# A nanobody against a bacterial DUF971 protein

An aspartate in a short loop is the most distinctive residue of this site on a bacterial DUF971 domain-containing protein. Beside it lie two stretches of strand that mix hydrophobic and acidic side chains. Every structure and binding outcome here is a computer prediction, and none has been measured.

Target sequence: MDPKQIDTDDQGRLRISWKDGQTTHYTPRQLRLACPCAQCVEEWTGAKLLDPDTVPENILLLETELVGRYALNFKWSDFHSTGIFSFDMLRRMAGLEP

Starting nanobody: QVQLVESGGGSVQAGGSLRLSCAASGSTLSDYIVGWFRQAPGKEREGVAALSFSGSIIYYADSVKGRFTVSLDNAKNTVYLQMNSLKPEDTALYYCAAWGRIKLYEDDLSSSIYWGQGTQVTVSA

Co-folded model of the target and the binder:
Amino acid sequence: MDPKQIDTDDQGRLRISWKDGQTTHYTPRQLRLACPCAQCVEEWTGAKLLDPDTVPENILLLETELVGRYALNFKWSDFHSTGIFSFDMLRRMAGLEP
Amino acid sequence: QVQLVESGGGSVQAGGSLRLSCAASGSTLSDYIVGWFRQAPGKEREGVAALSFSGSIIYYADSVKGRFTVSLDNAKNTVYLQMNSLKPEDTALYYCAAWGRIKLYEDDLSSSIYWGQGTQVTVSA
């Protein structure tokens, strides 16, 4: 498992401490705008279906759930919860190698 | 697990004030991000205010800034919402919530949000 620890920081951001000693932070909005689900991204073309103007600047991250051993699912304050964020994706979002 | 019970709702004239309380049992609220949500009839539930683990303000809805104040009393394990200069648009069912306690252990991640039952606030013109 690539992550060593997953928690929420004092600013409400998702914090991941990785086994390689790196730490990454993700705002709820950053994650919401990157949601890869079929409601947000066209599966075959990769075209964004999510209009970023519909995502509040101050959206909150309410729940985080492990999917298998390699991904996370989130629920935000807009109650969207259909995206699966692999750990490889989360590392790429932070500019890290998988 | 944490149980949340709201109180202090009621009817008030526009321009008036109310103080909502949310008493917690089963866990210490300082272990959570805590806050208030509301739902007006025919509308989606929306965030109103939230405090971080350290008790710092991390969220207010634009519509309530300057009028509402969220606070935590650790000794009473209670979060408050002081609502001043109330408007008819503030009419809603107000919910207390606690969340953000995430812990990964081995292959098991625990994360939950806890909701109160809600307390009604009605603001007449």

Numbering runs sequentially along each chain and follows no antibody scheme. At the start, the nanobody's CDR2 meets that aspartate, the target's D10. CDR3 spans the target's strands around I6 and T64, while framework residues touch the target's L62 and F79. Each candidate is built on and compared with the parent, the best design so far.

## 1. I58Y

I58, in CDR2, only grazes the target's D10 and Q11. With tyrosine here, the predicted effect is strongly negative. The model cannot place the nanobody reliably, so there are no new contacts to read. The ring may be too bulky for a position so near the target's loop.

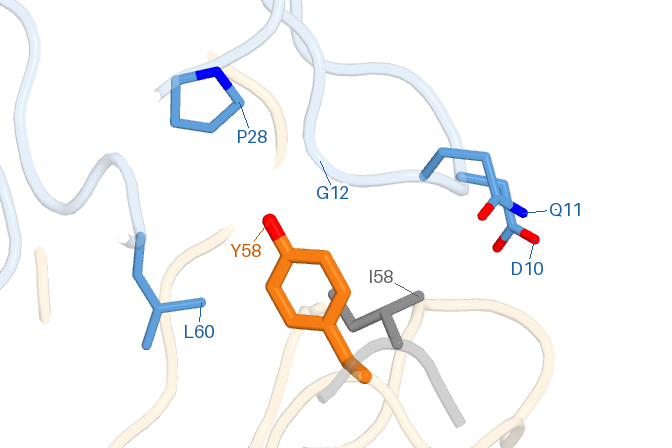
I58Y near the target's D10, Q11 and L60, with the old side chain in gray, the new one in orange and target residues in blue. Only one of the repeated predictions is pictured each time, with dashes for its possible hydrogen bonds; the text counts only contacts that most of the models share.

## 2. S52R

In CDR2, S52 rests against the target's D10 and hydrogen-bonds to it. The arginine candidate is far less likely to bind, by the model. R52 still touches D10 but bonds to the target's D9 backbone instead, and the binder's F53 loses its contacts with the target's T8, D9 and D10. A backbone bond gained between the binder's L104 and the target's I6 does not compensate. Although arginine complements aspartate in charge, it probably needs more room than this spot offers.

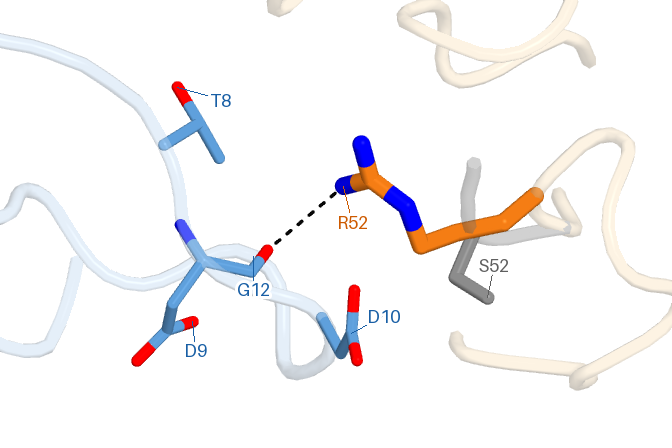
S52R beside the target's T8, D9 and D10.

## 3. G100V

G100, in CDR3, hydrogen-bonds through its backbone to the target's T8. Valine has a large negative predicted effect and leaves no dependable model of the complex. A branched side chain could obstruct this close approach, or prevent a backbone shape that glycine adopts easily.

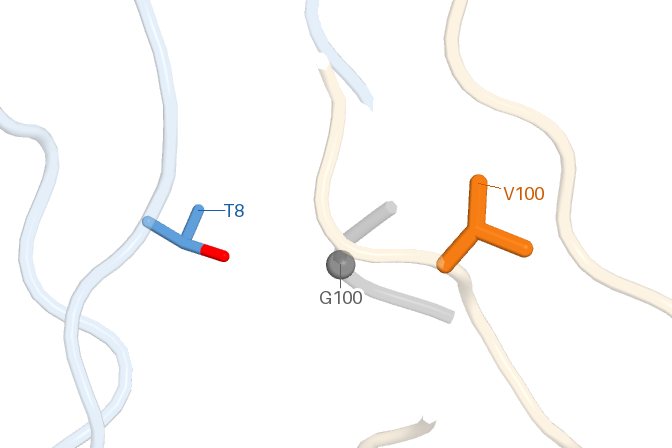
G100V next to the target's T8.

## 4. G100S

Serine is a smaller replacement for the same glycine and its backbone bond to the target's T8. By the model, this candidate too is much less likely to bind, and its placement is uncertain. Since a small polar residue fares badly alongside a branched hydrophobic one, the position probably needs glycine itself.

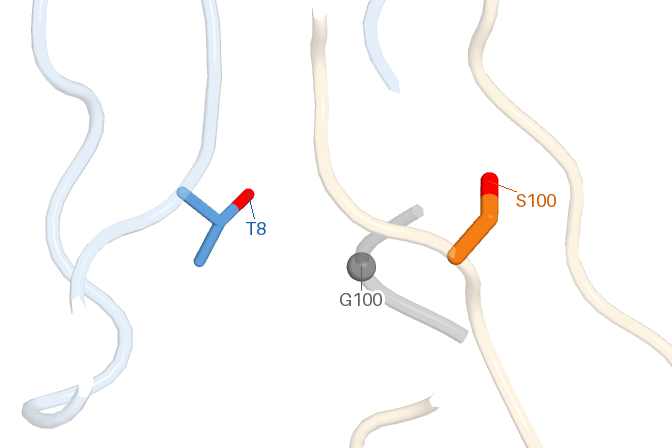
S52-independent change G100S near the target's T8, with the variant laid onto the earlier design's pose.

## 5. S52N/K103Y

This candidate replaces S52, which bonds to the target's D10, and CDR3's K103, which just brushes the target's I6. The predicted effect is negative. N52 bonds to the backbone of D10, and the binder's F53 and S54 lose their hydrogen bonds to that aspartate. Y103 remains peripheral. The two changes cannot be separated, but the disturbed CDR2 fits the idea that residues larger than serine crowd position 52.

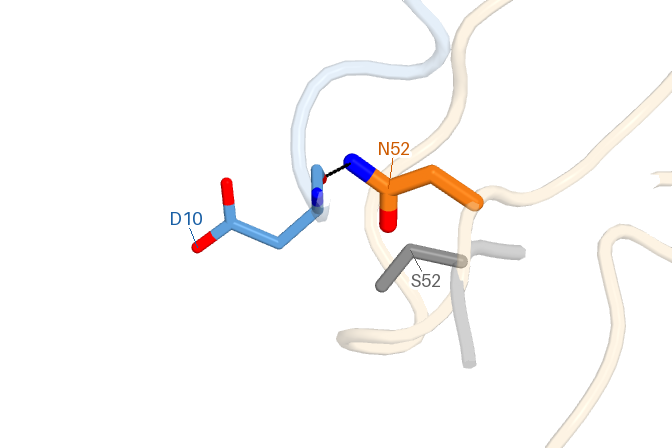
S52N at the target's D10.

## 6. Y59R

The CDR2 residue Y59 lies against the target's N58 and L60. Arginine makes the nanobody far less likely to bind, by the model, and no trustworthy complex emerges. A flexible, charged chain is probably a poor substitute for a flat ring covering a leucine.

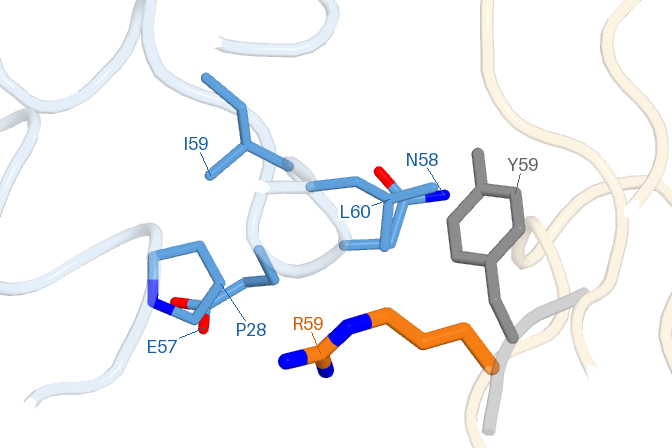
Y59R by the target's N58 and L60.

## 7. S54A

S54, in CDR2, hydrogen-bonds to the target's D10 through both backbone and side chain. Removing its hydroxyl has a negative predicted effect. A54 keeps no consistent contact with the target, and the binder's S52 and F53 also lose hydrogen bonds to D10. These bonds appear to support one another, with the hydroxyl helping to hold the aspartate in place. The starting design remains the parent.

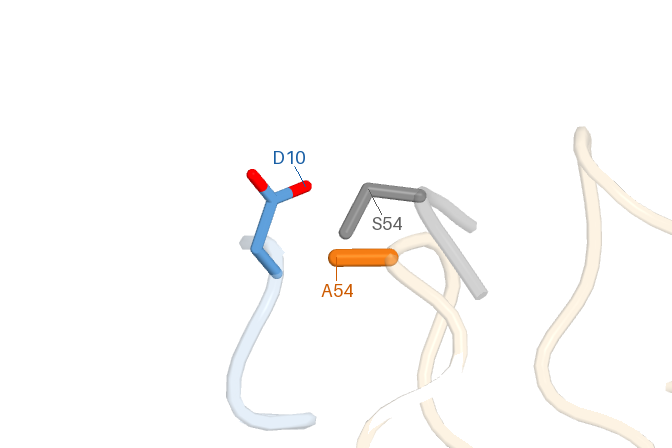
S54A beside the target's D10.

## 8. S111T/I113V

In CDR3, S111 touches the target's T64 and bonds to its backbone, while I113 sits against the target's L62 and E63. The model rates the pair of changes less likely to bind. T111 makes a backbone-to-backbone bond with T64, V113 keeps the same neighbours, and the binder's L104 reaches the target's L66. These contacts do not explain the decline, though valine may cover L62 less fully.

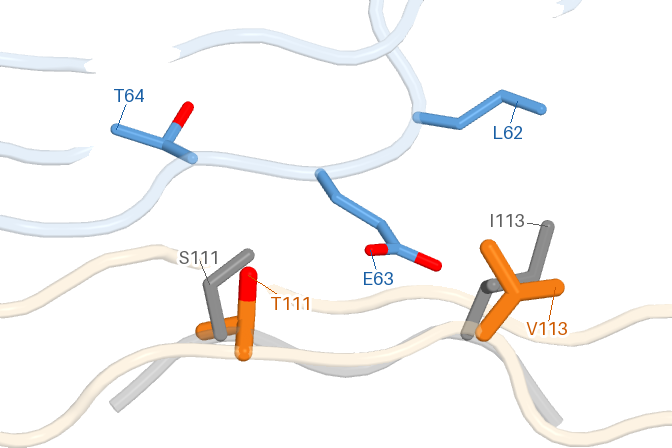
S111T/I113V along the target's L62, E63 and T64.

## 9. F53K

F53, in CDR2, leans on the target's T8 and D9, and its backbone bonds to the target's D10. With lysine, the predicted effect is positive. K53 hydrogen-bonds to the side chain and backbone of T8, lies along D9 and D10, and bonds to D10 through its own backbone. The binder's S52 also gains contact with the target's Q11, and the binder's I102 with T8. A hydrogen-bond donor with a positive charge probably suits this acidic loop better than a phenyl ring. This candidate becomes the parent.

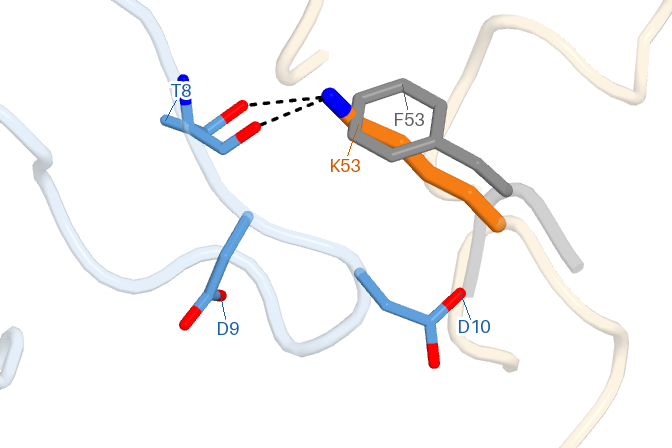
F53K against the target's T8, D9 and D10.

## 10. I102L/L104V

Both positions are in CDR3, where I102 touches the target's I6, D7, T8 and T64, and L104 touches I6. This candidate is less likely to bind, by the model. L102 keeps only I6 and D7, while V104 meets the target's Q5 as well as I6. The binder's S111 gains a backbone bond to T64, but its K53 and L109 lose touch with the target's D9 and E65, respectively. Looser packing across the strands is a plausible cause, though neither change is tested alone.

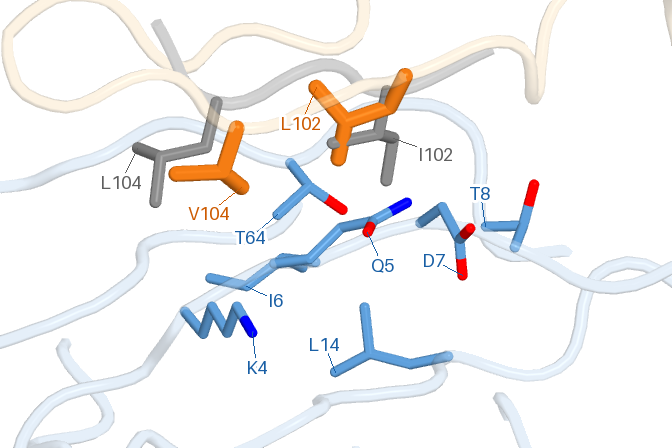
I102L/L104V over the target's Q5, I6, D7, T8 and T64.

## 11. W99L

W99, in CDR3, covers the target's L60 and L62 and hydrogen-bonds to the backbone of the target's L61. The predicted effect of leucine is strongly negative, with no convincing placement of the nanobody. Leucine is hydrophobic too, but it lacks tryptophan's broad face and ring NH, and both probably matter here.

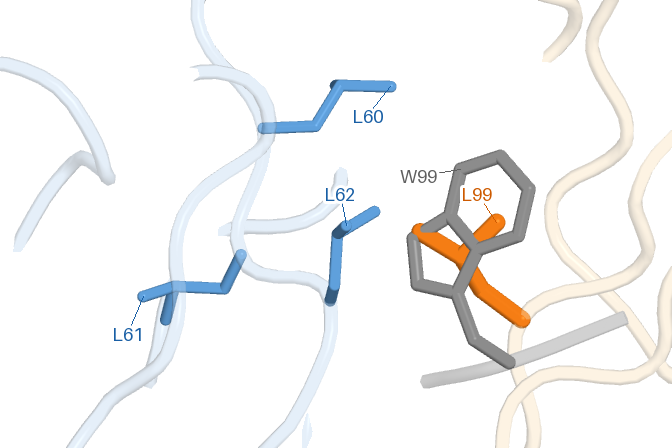
W99L at the target's L60, L61 and L62.

## 12. L109R/S110R

In CDR3, L109 lies along the target's T64, E65 and L66, whereas S110 has no lasting target contact. With both as arginine, the nanobody is more likely to bind, by the model. R109 stays against L66, pairs with it backbone to backbone, and bonds to the target's G68 backbone. R110 forms a salt bridge with E65. The binder's S111 switches to a backbone-to-backbone bond with T64, and the binder's L104 takes over from I102 in touching that threonine.

Charge pairing and strand-like hydrogen bonding are the likely gains, although neither arginine can be credited separately. Both are carried into the new parent.

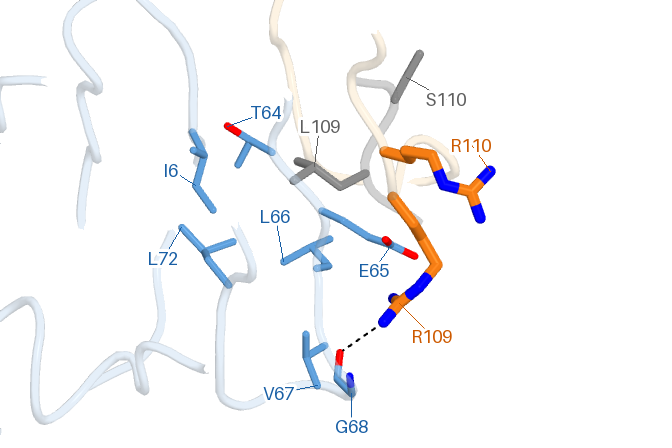
L109R/S110R along the target's T64, E65, L66 and G68.

## 13. W99I/R109T

These changes replace W99, on the target's L60 to L62, and R109, on the target's L66 and G68. Together they have a large negative predicted effect. I99 touches only L62, and T109 keeps its L66 contacts but loses the bond to G68. CDR2 gives up hydrogen bonds to the target's T8 and D10, and the binder's R101 comes near the target's like-charged R15. Given the W99L result, losing tryptophan could account for much of the drop, but threonine may contribute.

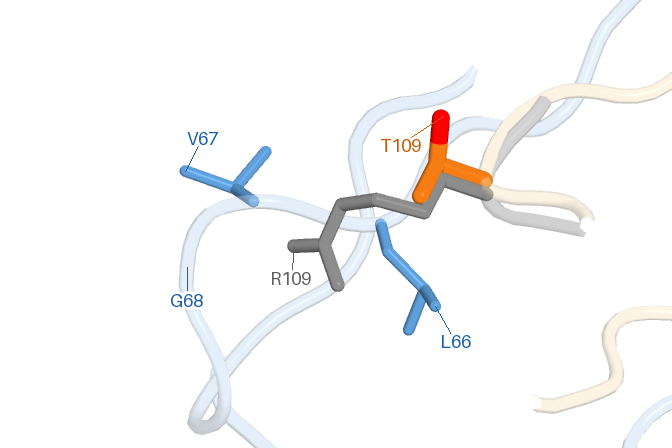
R109T near the target's L66, V67 and G68.

## 14. S112Y

S112, in CDR3, makes only glancing contact with the target's L62 and E63. Tyrosine leaves the nanobody about as likely to bind, by the model. The ring engages those residues no more than serine does, which suggests that it points away from the interface. The parent keeps its serine.

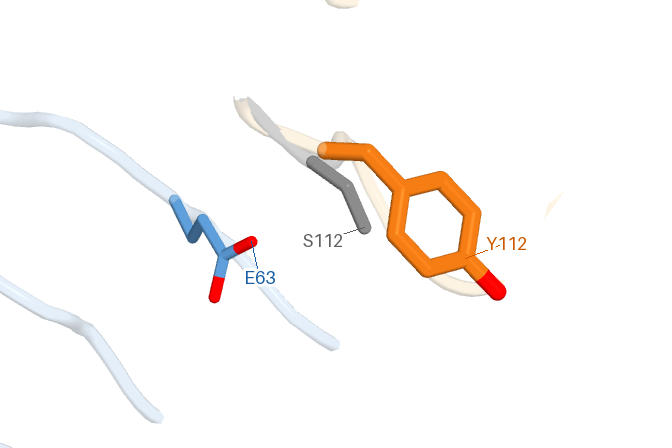
S112Y near the target's E63.

## 15. I113K

In the parent, I113 contacts the target's L62 and E63, and its backbone bonds to E63. For lysine, the predicted effect is strongly negative, and the model finds no reliable arrangement of the two proteins. Despite the nearby glutamate, hydrophobic cover for L62 probably matters more here than a complementary charge.

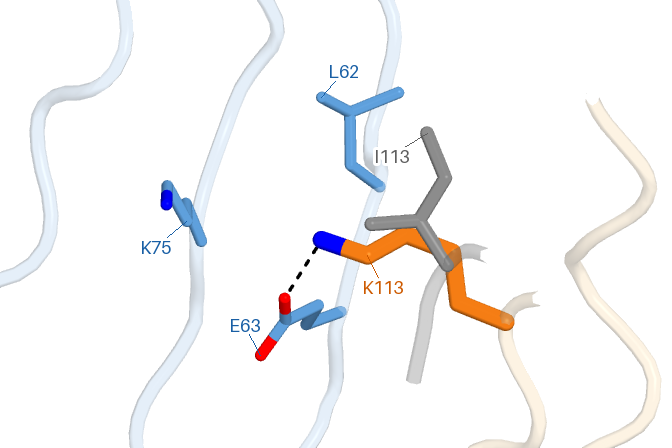
I113K among the target's L62, E63 and K75.

## 16. K103R

The binder's K103 now rests on the target's Q5. Exchanging it for arginine has an essentially neutral predicted effect. R103 keeps the contact and adds a hydrogen bond to Q5, but a bond at the rim may gain little over bonding to water. The change is not carried forward.

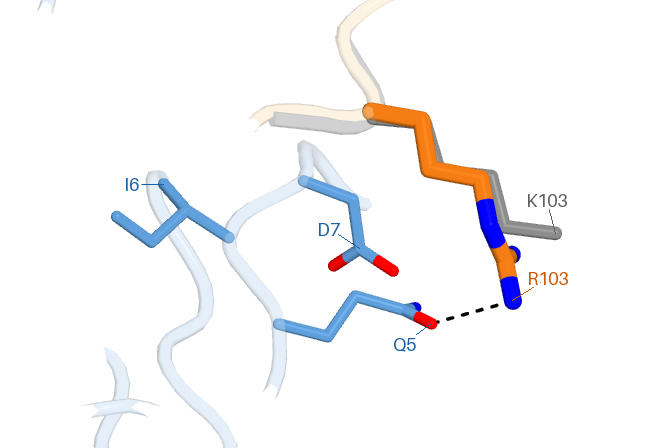
R103 in place of K103 (K103R) beside the target's Q5, I6 and D7.

## 17. I113N

Asparagine replaces the binder's isoleucine that lies against the target's L62 and E63. By the model, this candidate is less likely to bind. N113 hydrogen-bonds to E63 but loses L62, and new contacts from the binder's I102 and Y105 do not make up the difference. Taken with the valine and lysine candidates, this suggests that the position needs a hydrophobic side chain of adequate size.

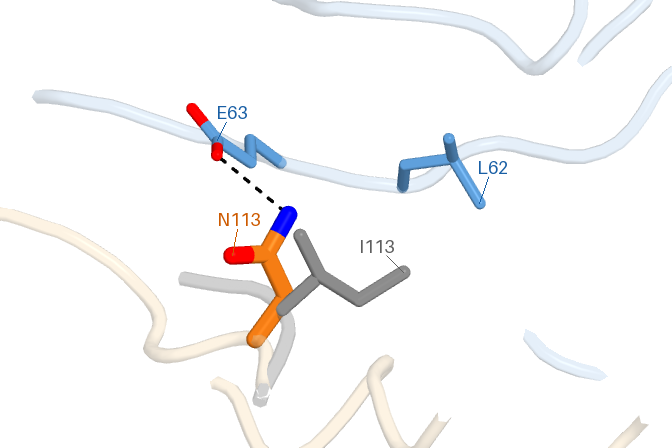
I113N at the target's L62 and E63.

## 18. L104I

In the parent's CDR3, L104 touches the target's I6, T64 and L66 and pairs with the I6 backbone. The predicted effect of isoleucine is positive. I104 keeps the backbone bond and the contacts with I6 and T64 but leaves L66, so the contacts alone do not explain the gain. Branching near the backbone may favor a strand-like shape, although the similarly branched valine did not help when paired with I102L. The change is kept.

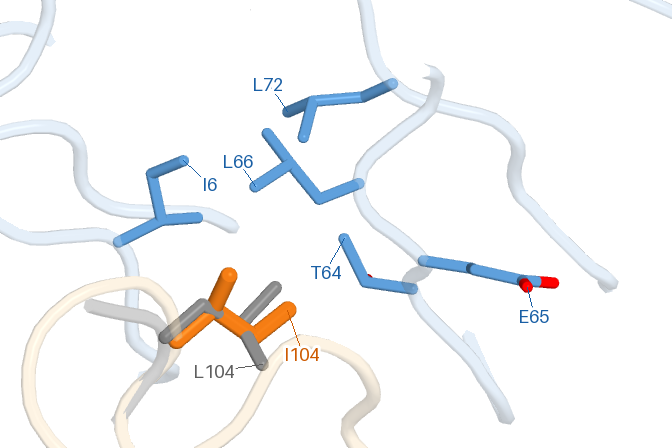
L104I among the target's I6, T64 and L66.

## The best design and what the target wants

The best design combines F53K, L104I, L109R and S110R. By the model, it is far more likely to bind than the starting nanobody, and its interface is predicted with confidence.

Final sequence: QVQLVESGGGSVQAGGSLRLSCAASGSTLSDYIVGWFRQAPGKEREGVAALSKSGSIIYYADSVKGRFTVSLDNAKNTVYLQMNSLKPEDTALYYCAAWGRIKIYEDDRRSSIYWGQGTQVTVSA

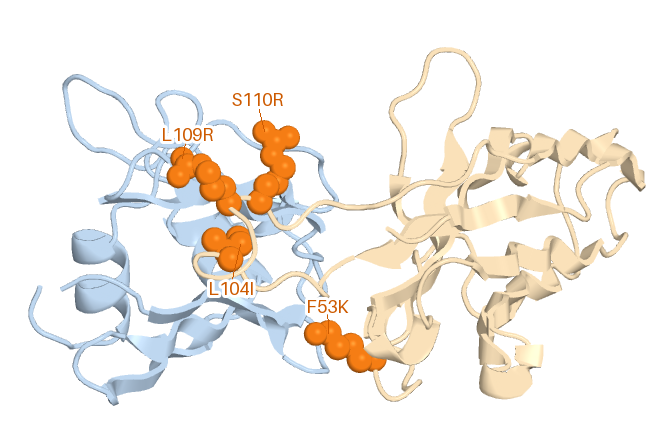
The final complex, with the target in pale blue, the binder in pale orange and the side chains that differ from the start as orange spheres.

At the target's T8 to D10, the predictions favor a close set of hydrogen-bond donors: the binder's S52 and S54, with K53 between them. Over the target's L60 and L62, they favor broad hydrophobic side chains, supplied by the binder's Y59, W99 and I113. The framework's F37, R45 and W115 meet the target's F79, but their importance is untested.

Along the target's strands, the predictions favor backbone pairing backed by suitable side chains. The binder's I104 pairs with the target's I6, and its R109 and S111 with the target's L66 and T64, while its R110 answers the charge of the target's E65. The binder's positions 103 and 112 look more tolerant, with little to gain from the changes tried.

The predictions argue against larger residues at the binder's position 52, tyrosine at 58, any side chain at 100, and giving up the hydroxyl at 54 or the rings at 59 and 99. Positive charge is favored only in particular places: a nearby acidic residue does not justify it where it would crowd the target's D10 or uncover its L62.